# Nanobody design against biotin carboxyl carrier protein

A phenylalanine on a β-strand stands out at this site, in a neighborhood of tyrosines, aliphatic side chains and a loop rich in proline and glutamate. The target is the bacterial biotin carboxyl carrier protein of acetyl-CoA carboxylase, and the binder is a 125-residue nanobody. All structures and outcomes here come from computation, not experiment.

Target sequence: MAKKKVKAKMSGVFYRRPAPEEPAYCEVGDVVKKKQVLALLETMKVFQKVKSTADGKIVEILAENEQPLKDGDVMFIIETE

Starting nanobody: QVQLVETGGGLVQTGGSLRLSCKASGRRFSFYTMGWFRQAPGKERDFVAKIEAFEGSTTYADSVKGRFTISRDNASNMVYLLMNNLKPEDTAVYYCAAVPLGYEFDENTNNYPYWGQGTQVTVSS

A model of the two together, with the target as the first chain:
């Protein structure tokens, strides 16, 4: 089984959910499809959808809700195949 | 948790205009796609318009294009529907709805978890 990393493409604030009262977009163990929204990244007051790059299962979530991230930080690890 | 309250409905003559307002309670209003739906007597609830989260794109049902305008004010947690050139077939209860960013819009009601109680719009001949 291969693992794919989903990395932040720029510095920003990581959001697991759209609002405090909403469920997170995904959890460890979830099966996700390519282009499925996994999180948001807020950069300079613009929100980018963080989308899965592959079909697979989320095996790690490496950022906390509202955590500042830097360009290149790994947000998710997805197990493919 | 998100609560939606519509106002601005009423009786208006054919060709007239009306502006509906929807006040949303809850945090991160800008993170929600907002929609307007309507239900005429004896009919299913129909899509009217949506405006995507933030200052996103707008989408309109064909029957209202060019006549209705949806807009939002994220600072005041408001979404509006400006209805111009109203016709008798626009008579309905109008509902505001909300869905968090990252969810696909479904013109059926399946993807909208939050709804207002509706406001009546009546267009007389």

Nanobody numbering is sequential along the chain. Each candidate is made from, and compared with, the best design so far.

## The nanobody's binding loops

The first candidate combines R28Y in CDR1, E55D in CDR2 and P100L in CDR3. The starting design has no reliable placement on the target, so the old residues have no assignable contacts. The combination is predicted to bind worse. Its placement is also uncertain, leaving no structural explanation.

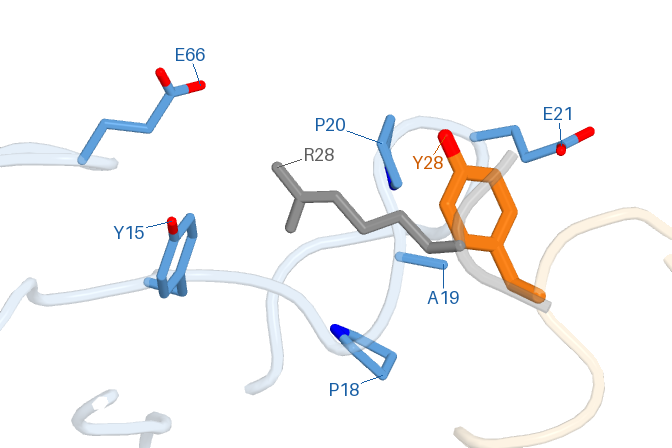
R28Y near target Y15 and P18 through E21, with the old side chain gray, the new one orange and target residues blue. Each close-up shows one of several predicted models, with close polar atoms joined by dashes; some don't hold up in repeat predictions, and the text doesn't count them.

Next come F31L and Y32H in CDR1 with L101T in CDR3, again at positions without known partners. Together they are computed to be unfavorable. The binding geometry stays unresolved, and no single substitution can be blamed.

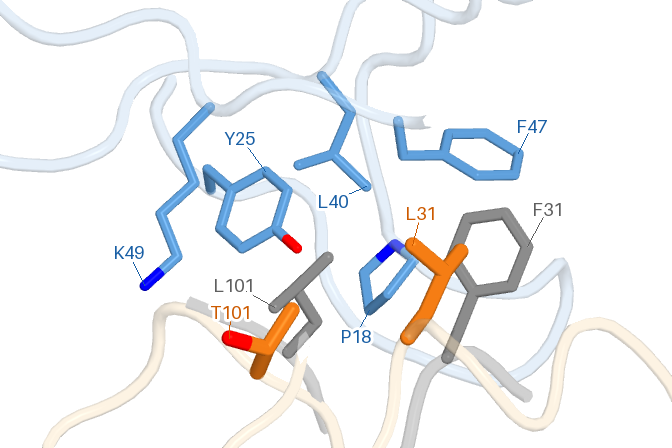
F31L and L101T with target P18, Y25, L40, F47 and K49.

P100N alone replaces a CDR3 proline whose contacts are undefined. This is predicted to weaken binding. The asparagine has no dependable contacts either, though losing the proline ring may make the loop more flexible.

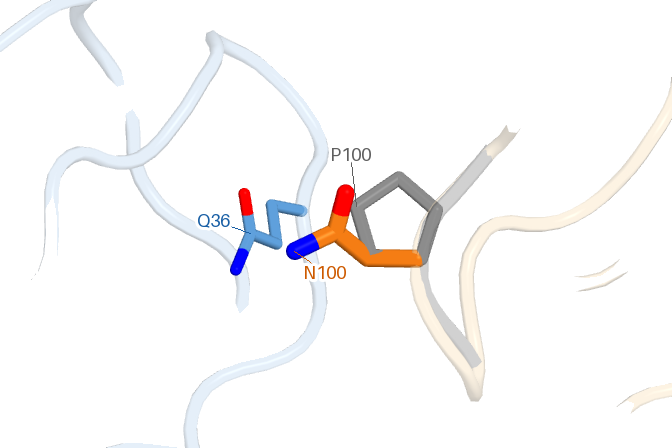
P100N near target Q36, with the old binder laid onto the new pose.

L101V shortens the neighboring leucine, likewise without established partners. The candidate is expected to be a stronger binder and becomes the best design so far. The complex now has a credible arrangement, with V101 resting against target L40 and its backbone hydrogen-bonding to target Y25. A compact, β-branched side chain probably fits this hydrophobic patch while steadying the backbone.

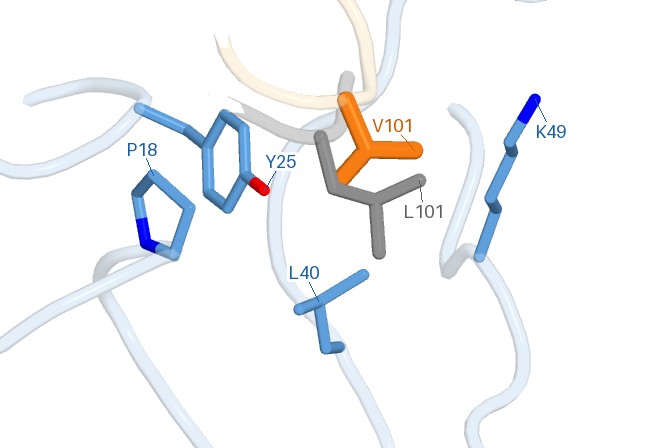
L101V with target P18, Y25, L40 and K49.

## Around target P18, Y25 and F47

With V101 in place, a candidate combines F54V, P100A and Y114R. Binder F54 lies against target F47, P100 contacts target P18 and E22, and Y114 both touches and hydrogen-bonds to E22. The set is predicted to bind worse. It can no longer be placed reliably, perhaps because three contacting residues change at once.

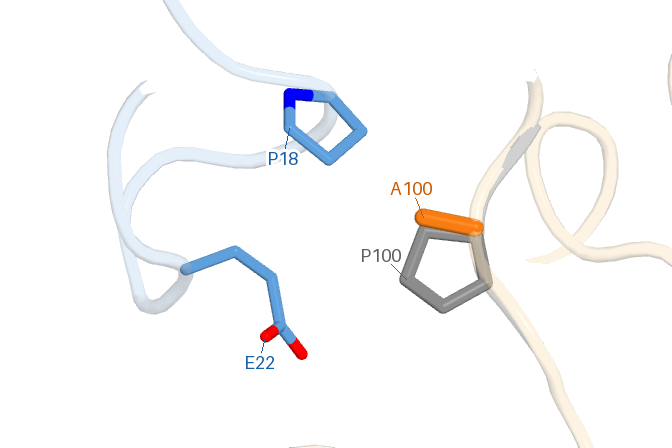
P100A with target P18 and E22.

G26N, F31T and G102M follow. Binder G26 grazes target E21, F31 sits against P18, L40 and F47, and G102 brushes Y25 and V37. The combination is computed to be strongly unfavorable. No trustworthy complex emerges, which could reflect the missing aromatic ring, the replacement of either glycine, or both.

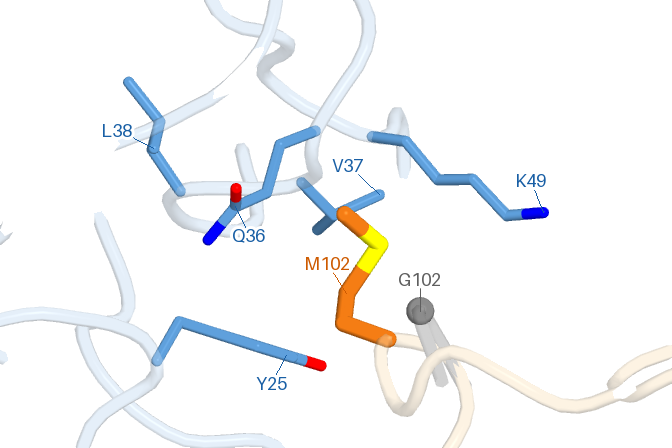
G102M near target Y25, V37 and K49, with the variant laid onto the earlier design's pose.

E104D shortens a CDR3 glutamate that only skims target K49. Predicted binding is essentially unchanged, and the substitution is not kept. The aspartate has no persistent target contact, suggesting that this peripheral charge pairing contributes little.

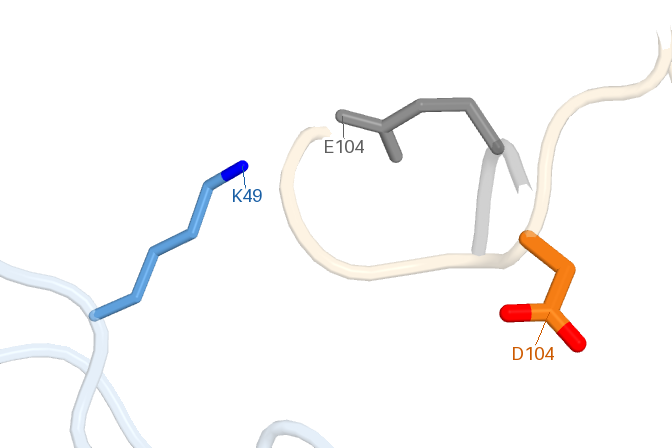
E104D with target K49.

## The target's acidic residues and strand edge

The next candidate carries R27H, S30D and F54Q. Binder R27 lightly touches target A19 and E21, S30 has no steady partner, and F54 contacts F47. The trio is predicted to strengthen binding, and all three substitutions carry forward.

H27 lies against target P20 and E21, hydrogen-bonding to E21 through both side chain and backbone. Q54 keeps the F47 contact and adds a hydrogen bond to that residue's backbone. Binder A53 and V101 also reach F47, while R28 trades its packing against target Y15 for a salt bridge with E42. These gains plausibly outweigh placing D30 near the like-charged E42.

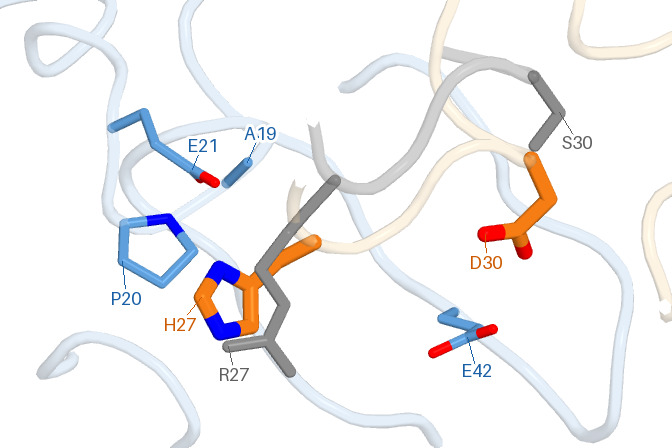
R27H and S30D with target A19, P20, E21 and E42.

G102W puts a large ring system on a CDR3 glycine that just reaches target Y25, V37 and K49. The candidate is expected to be a much weaker binder. Its position on the target becomes uncertain. The loop probably needs glycine's small size or backbone freedom here, which would also fit the candidate containing G102M.

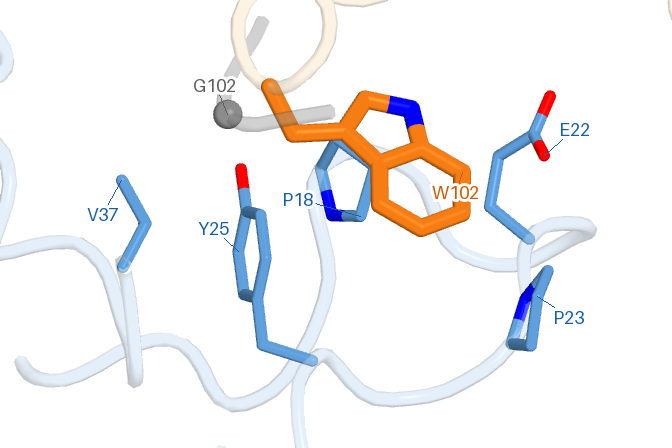
G102W with target P18, E22, P23, Y25 and V37.

Q54F restores the original CDR2 residue, removing a glutamine that contacts target F47 and hydrogen-bonds to its backbone. The reversal is computed to be unfavorable. Phenylalanine still meets F47 but cannot make that hydrogen bond, and binder R28 loses its salt bridge to E42. Glutamine therefore appears to contribute to the earlier gain in its own right.

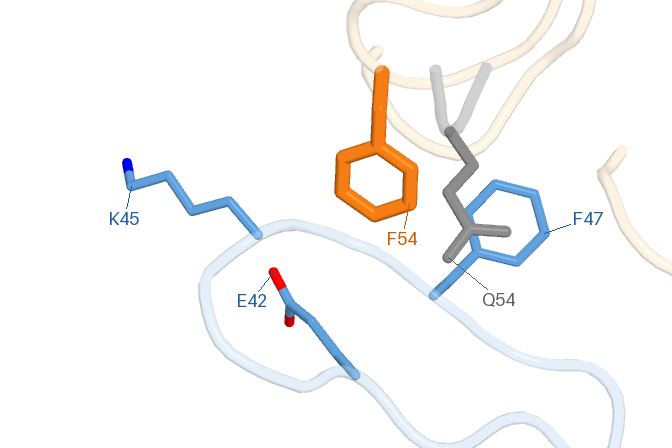
Q54F with target E42, K45 and F47, with the old binder laid onto the new pose.

R28T removes the CDR1 arginine that hydrogen-bonds to target Y15 and pairs with E42. This is predicted to weaken binding sharply. T28 instead lies by target A19 and P20 and hydrogen-bonds to E21, while binder H27 loses its hold on E21. New contacts from binder F31 to A19 and from Y32 to E21 do not compensate. Arginine's reach and charge seem to keep CDR1 in register.

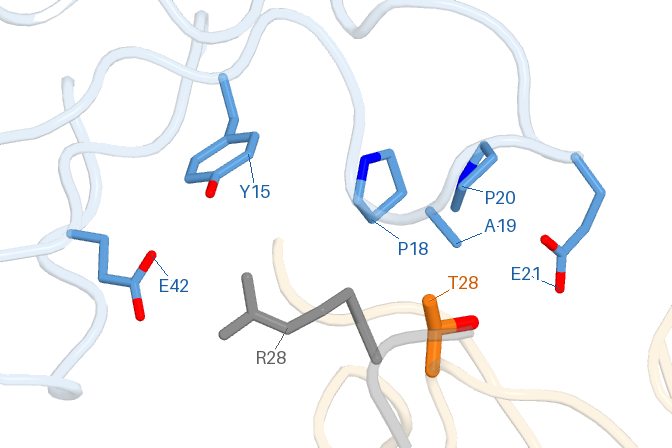
R28T with target Y15, P18 through E21, and E42.

## The hydrophobic patch and its rim

D30G, G102R and Y114Q are combined next. Binder D30 sits near the negative charge of target E42, G102 grazes Y25, V37 and K49, and Y114 contacts and hydrogen-bonds to E22. The candidate is predicted to bind far worse. It has no dependable binding geometry. Replacing G102 is a likely cause, and any benefit from removing the D30 charge is hidden.

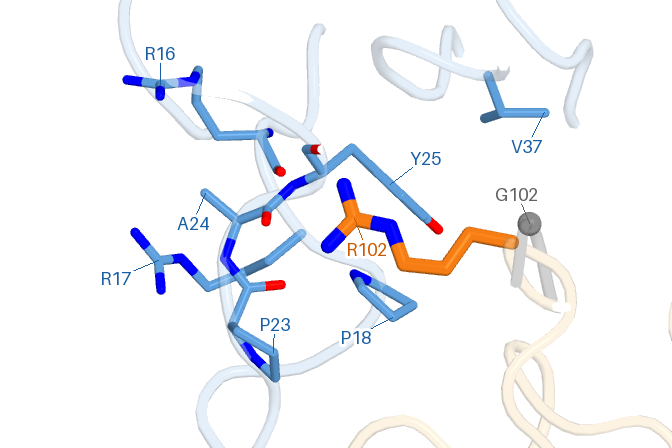
G102R near target P18, P23, Y25 and V37, with the variant laid onto the earlier design's pose.

Another candidate makes D30I, V101Y and G102F. Binder D30 neighbors target E42, V101 contacts L40 and F47 while its backbone bonds to Y25, and G102 lies at the fringe of Y25, V37 and K49. These substitutions are computed to be highly unfavorable. The complex is again poorly defined, possibly because adjacent aromatic rings crowd the CDR3 contact.

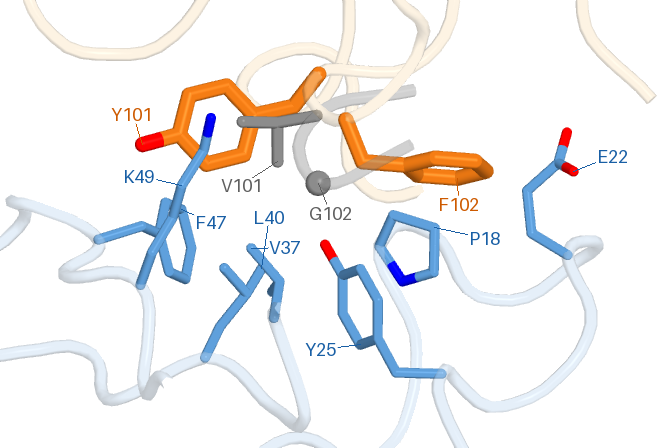
V101Y and G102F with target P18, Y25, V37, L40, F47 and K49.

Q54V replaces the glutamine that engages both the surface and the backbone of target F47. A weaker binder is expected. Valine retains the packing but loses the hydrogen bond. Since both a large and a small nonpolar residue fall short, the amide is probably what matters.

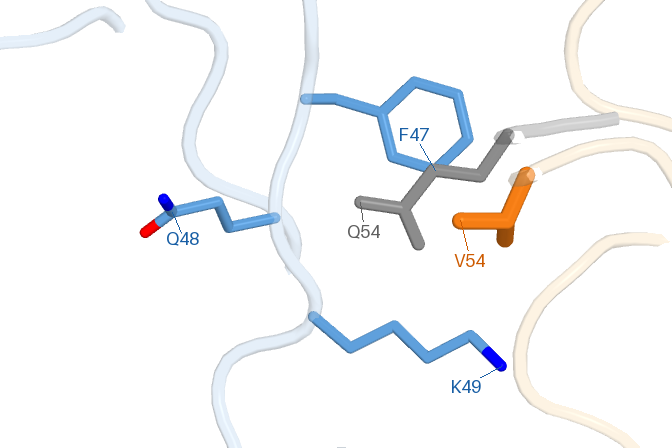
Q54V with target F47, Q48 and K49.

F31H, Y103W and Y114H each exchange one aromatic side chain for another. Binder F31 contacts target Y15, P18, L40, E42 and F47. Y103 lies against P18 and Y25 and hydrogen-bonds to the P23 backbone, while Y114 touches and bonds to E22. The candidate is predicted to bind far better and becomes the best design so far.

H31 keeps contact with Y15, L40 and F47 and adds hydrogen bonds to E42 and the P18 backbone. W103 rests on P23 and Y25 without the former hydrogen bond, and H114 still bonds to E22. Histidine plausibly suits position 31, where nonpolar surface meets hydrogen-bond acceptors, but the gain belongs to the three substitutions jointly.

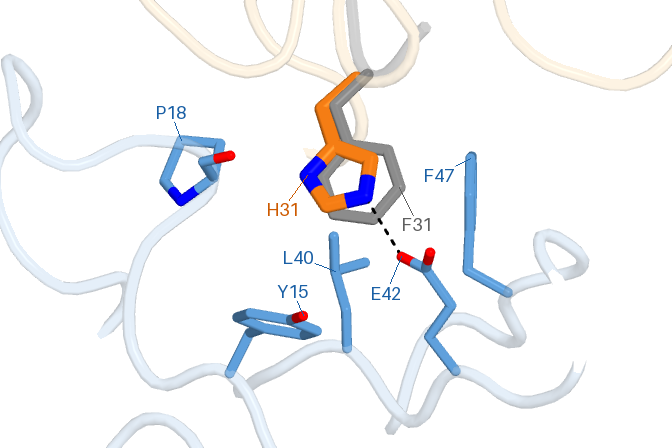
F31H with target Y15, P18, L40, E42 and F47.

A53W, V101Y and H114I are then tried together. Binder A53 sits against target F47, V101 contacts L40 and F47 with a backbone bond to Y25, and H114 hydrogen-bonds to E22. They are predicted to weaken binding greatly.

W53 only grazes F47, and I114 hardly reaches E22. Y101 keeps the Y25 bond and L40 contact but exchanges F47 for K49. Binder R28 loses its bonds to Y15 and E42, and H27 no longer packs against E21, although binder Q1 and V2 pick up contacts at E21 and E22. The larger rings may push the nanobody out of its seat.

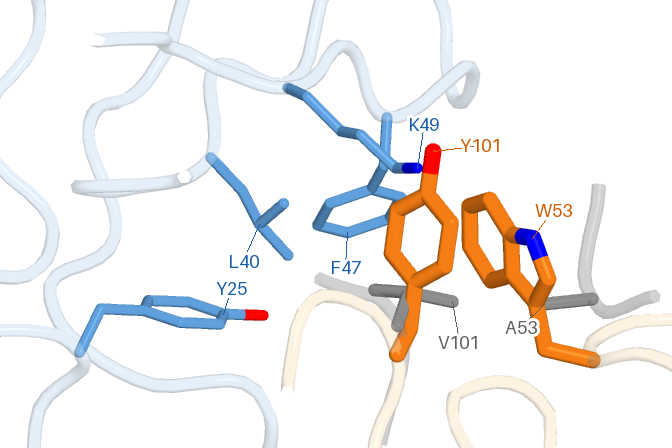
V101Y and A53W with target Y25, L40, F47 and K49.

## The complete interface

The best design overall carries R27H, S30D, F31H, F54Q, L101V, Y103W and Y114H. It is predicted to bind far better than the start, with a confidently modelled interface.

Final nanobody: QVQLVETGGGLVQTGGSLRLSCKASGHRFDHYTMGWFRQAPGKERDFVAKIEAQEGSTTYADSVKGRFTISRDNASNMVYLLMNNLKPEDTAVYYCAAVPVGWEFDENTNNYPHWGQGTQVTVSS

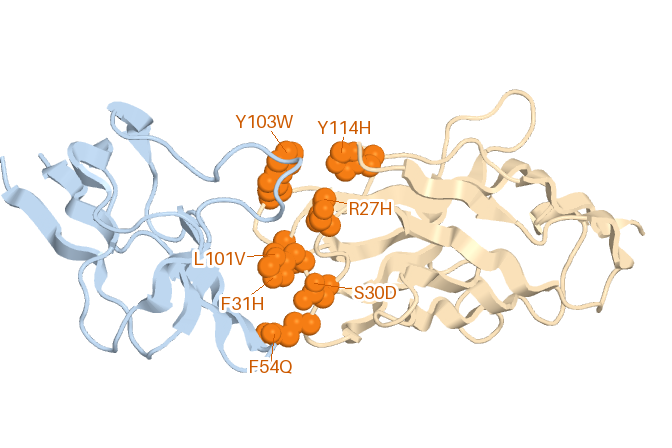
The whole final complex, with the target pale blue, the binder pale orange and side chains that differ from the start as orange spheres.

The predictions favor compact side chains against target L40 and F47, with hydrogen bonds around them. Single substitutions give the clearest support to four binder positions: valine at 101 against that patch, glycine at 102, glutamine at 54 for the F47 backbone, and arginine at 28 for Y15 and E42.

Other preferences rest on combined changes or modelled contacts. H31 links the hydrophobic patch to E42 and the P18 backbone, H27 bonds to E21, and Y32 and H114 bond to E22. P100 covers P18, W103 covers P23 and Y25, and A53 fits beside F47. D30 is carried along despite its like-charged neighbor, with no evidence that it helps.

The predictions argue against replacing G102, shortening R28 to threonine or putting a nonpolar residue at 54. With less certainty, they also favor keeping P100 and avoiding bulky aromatics at 53 and 101.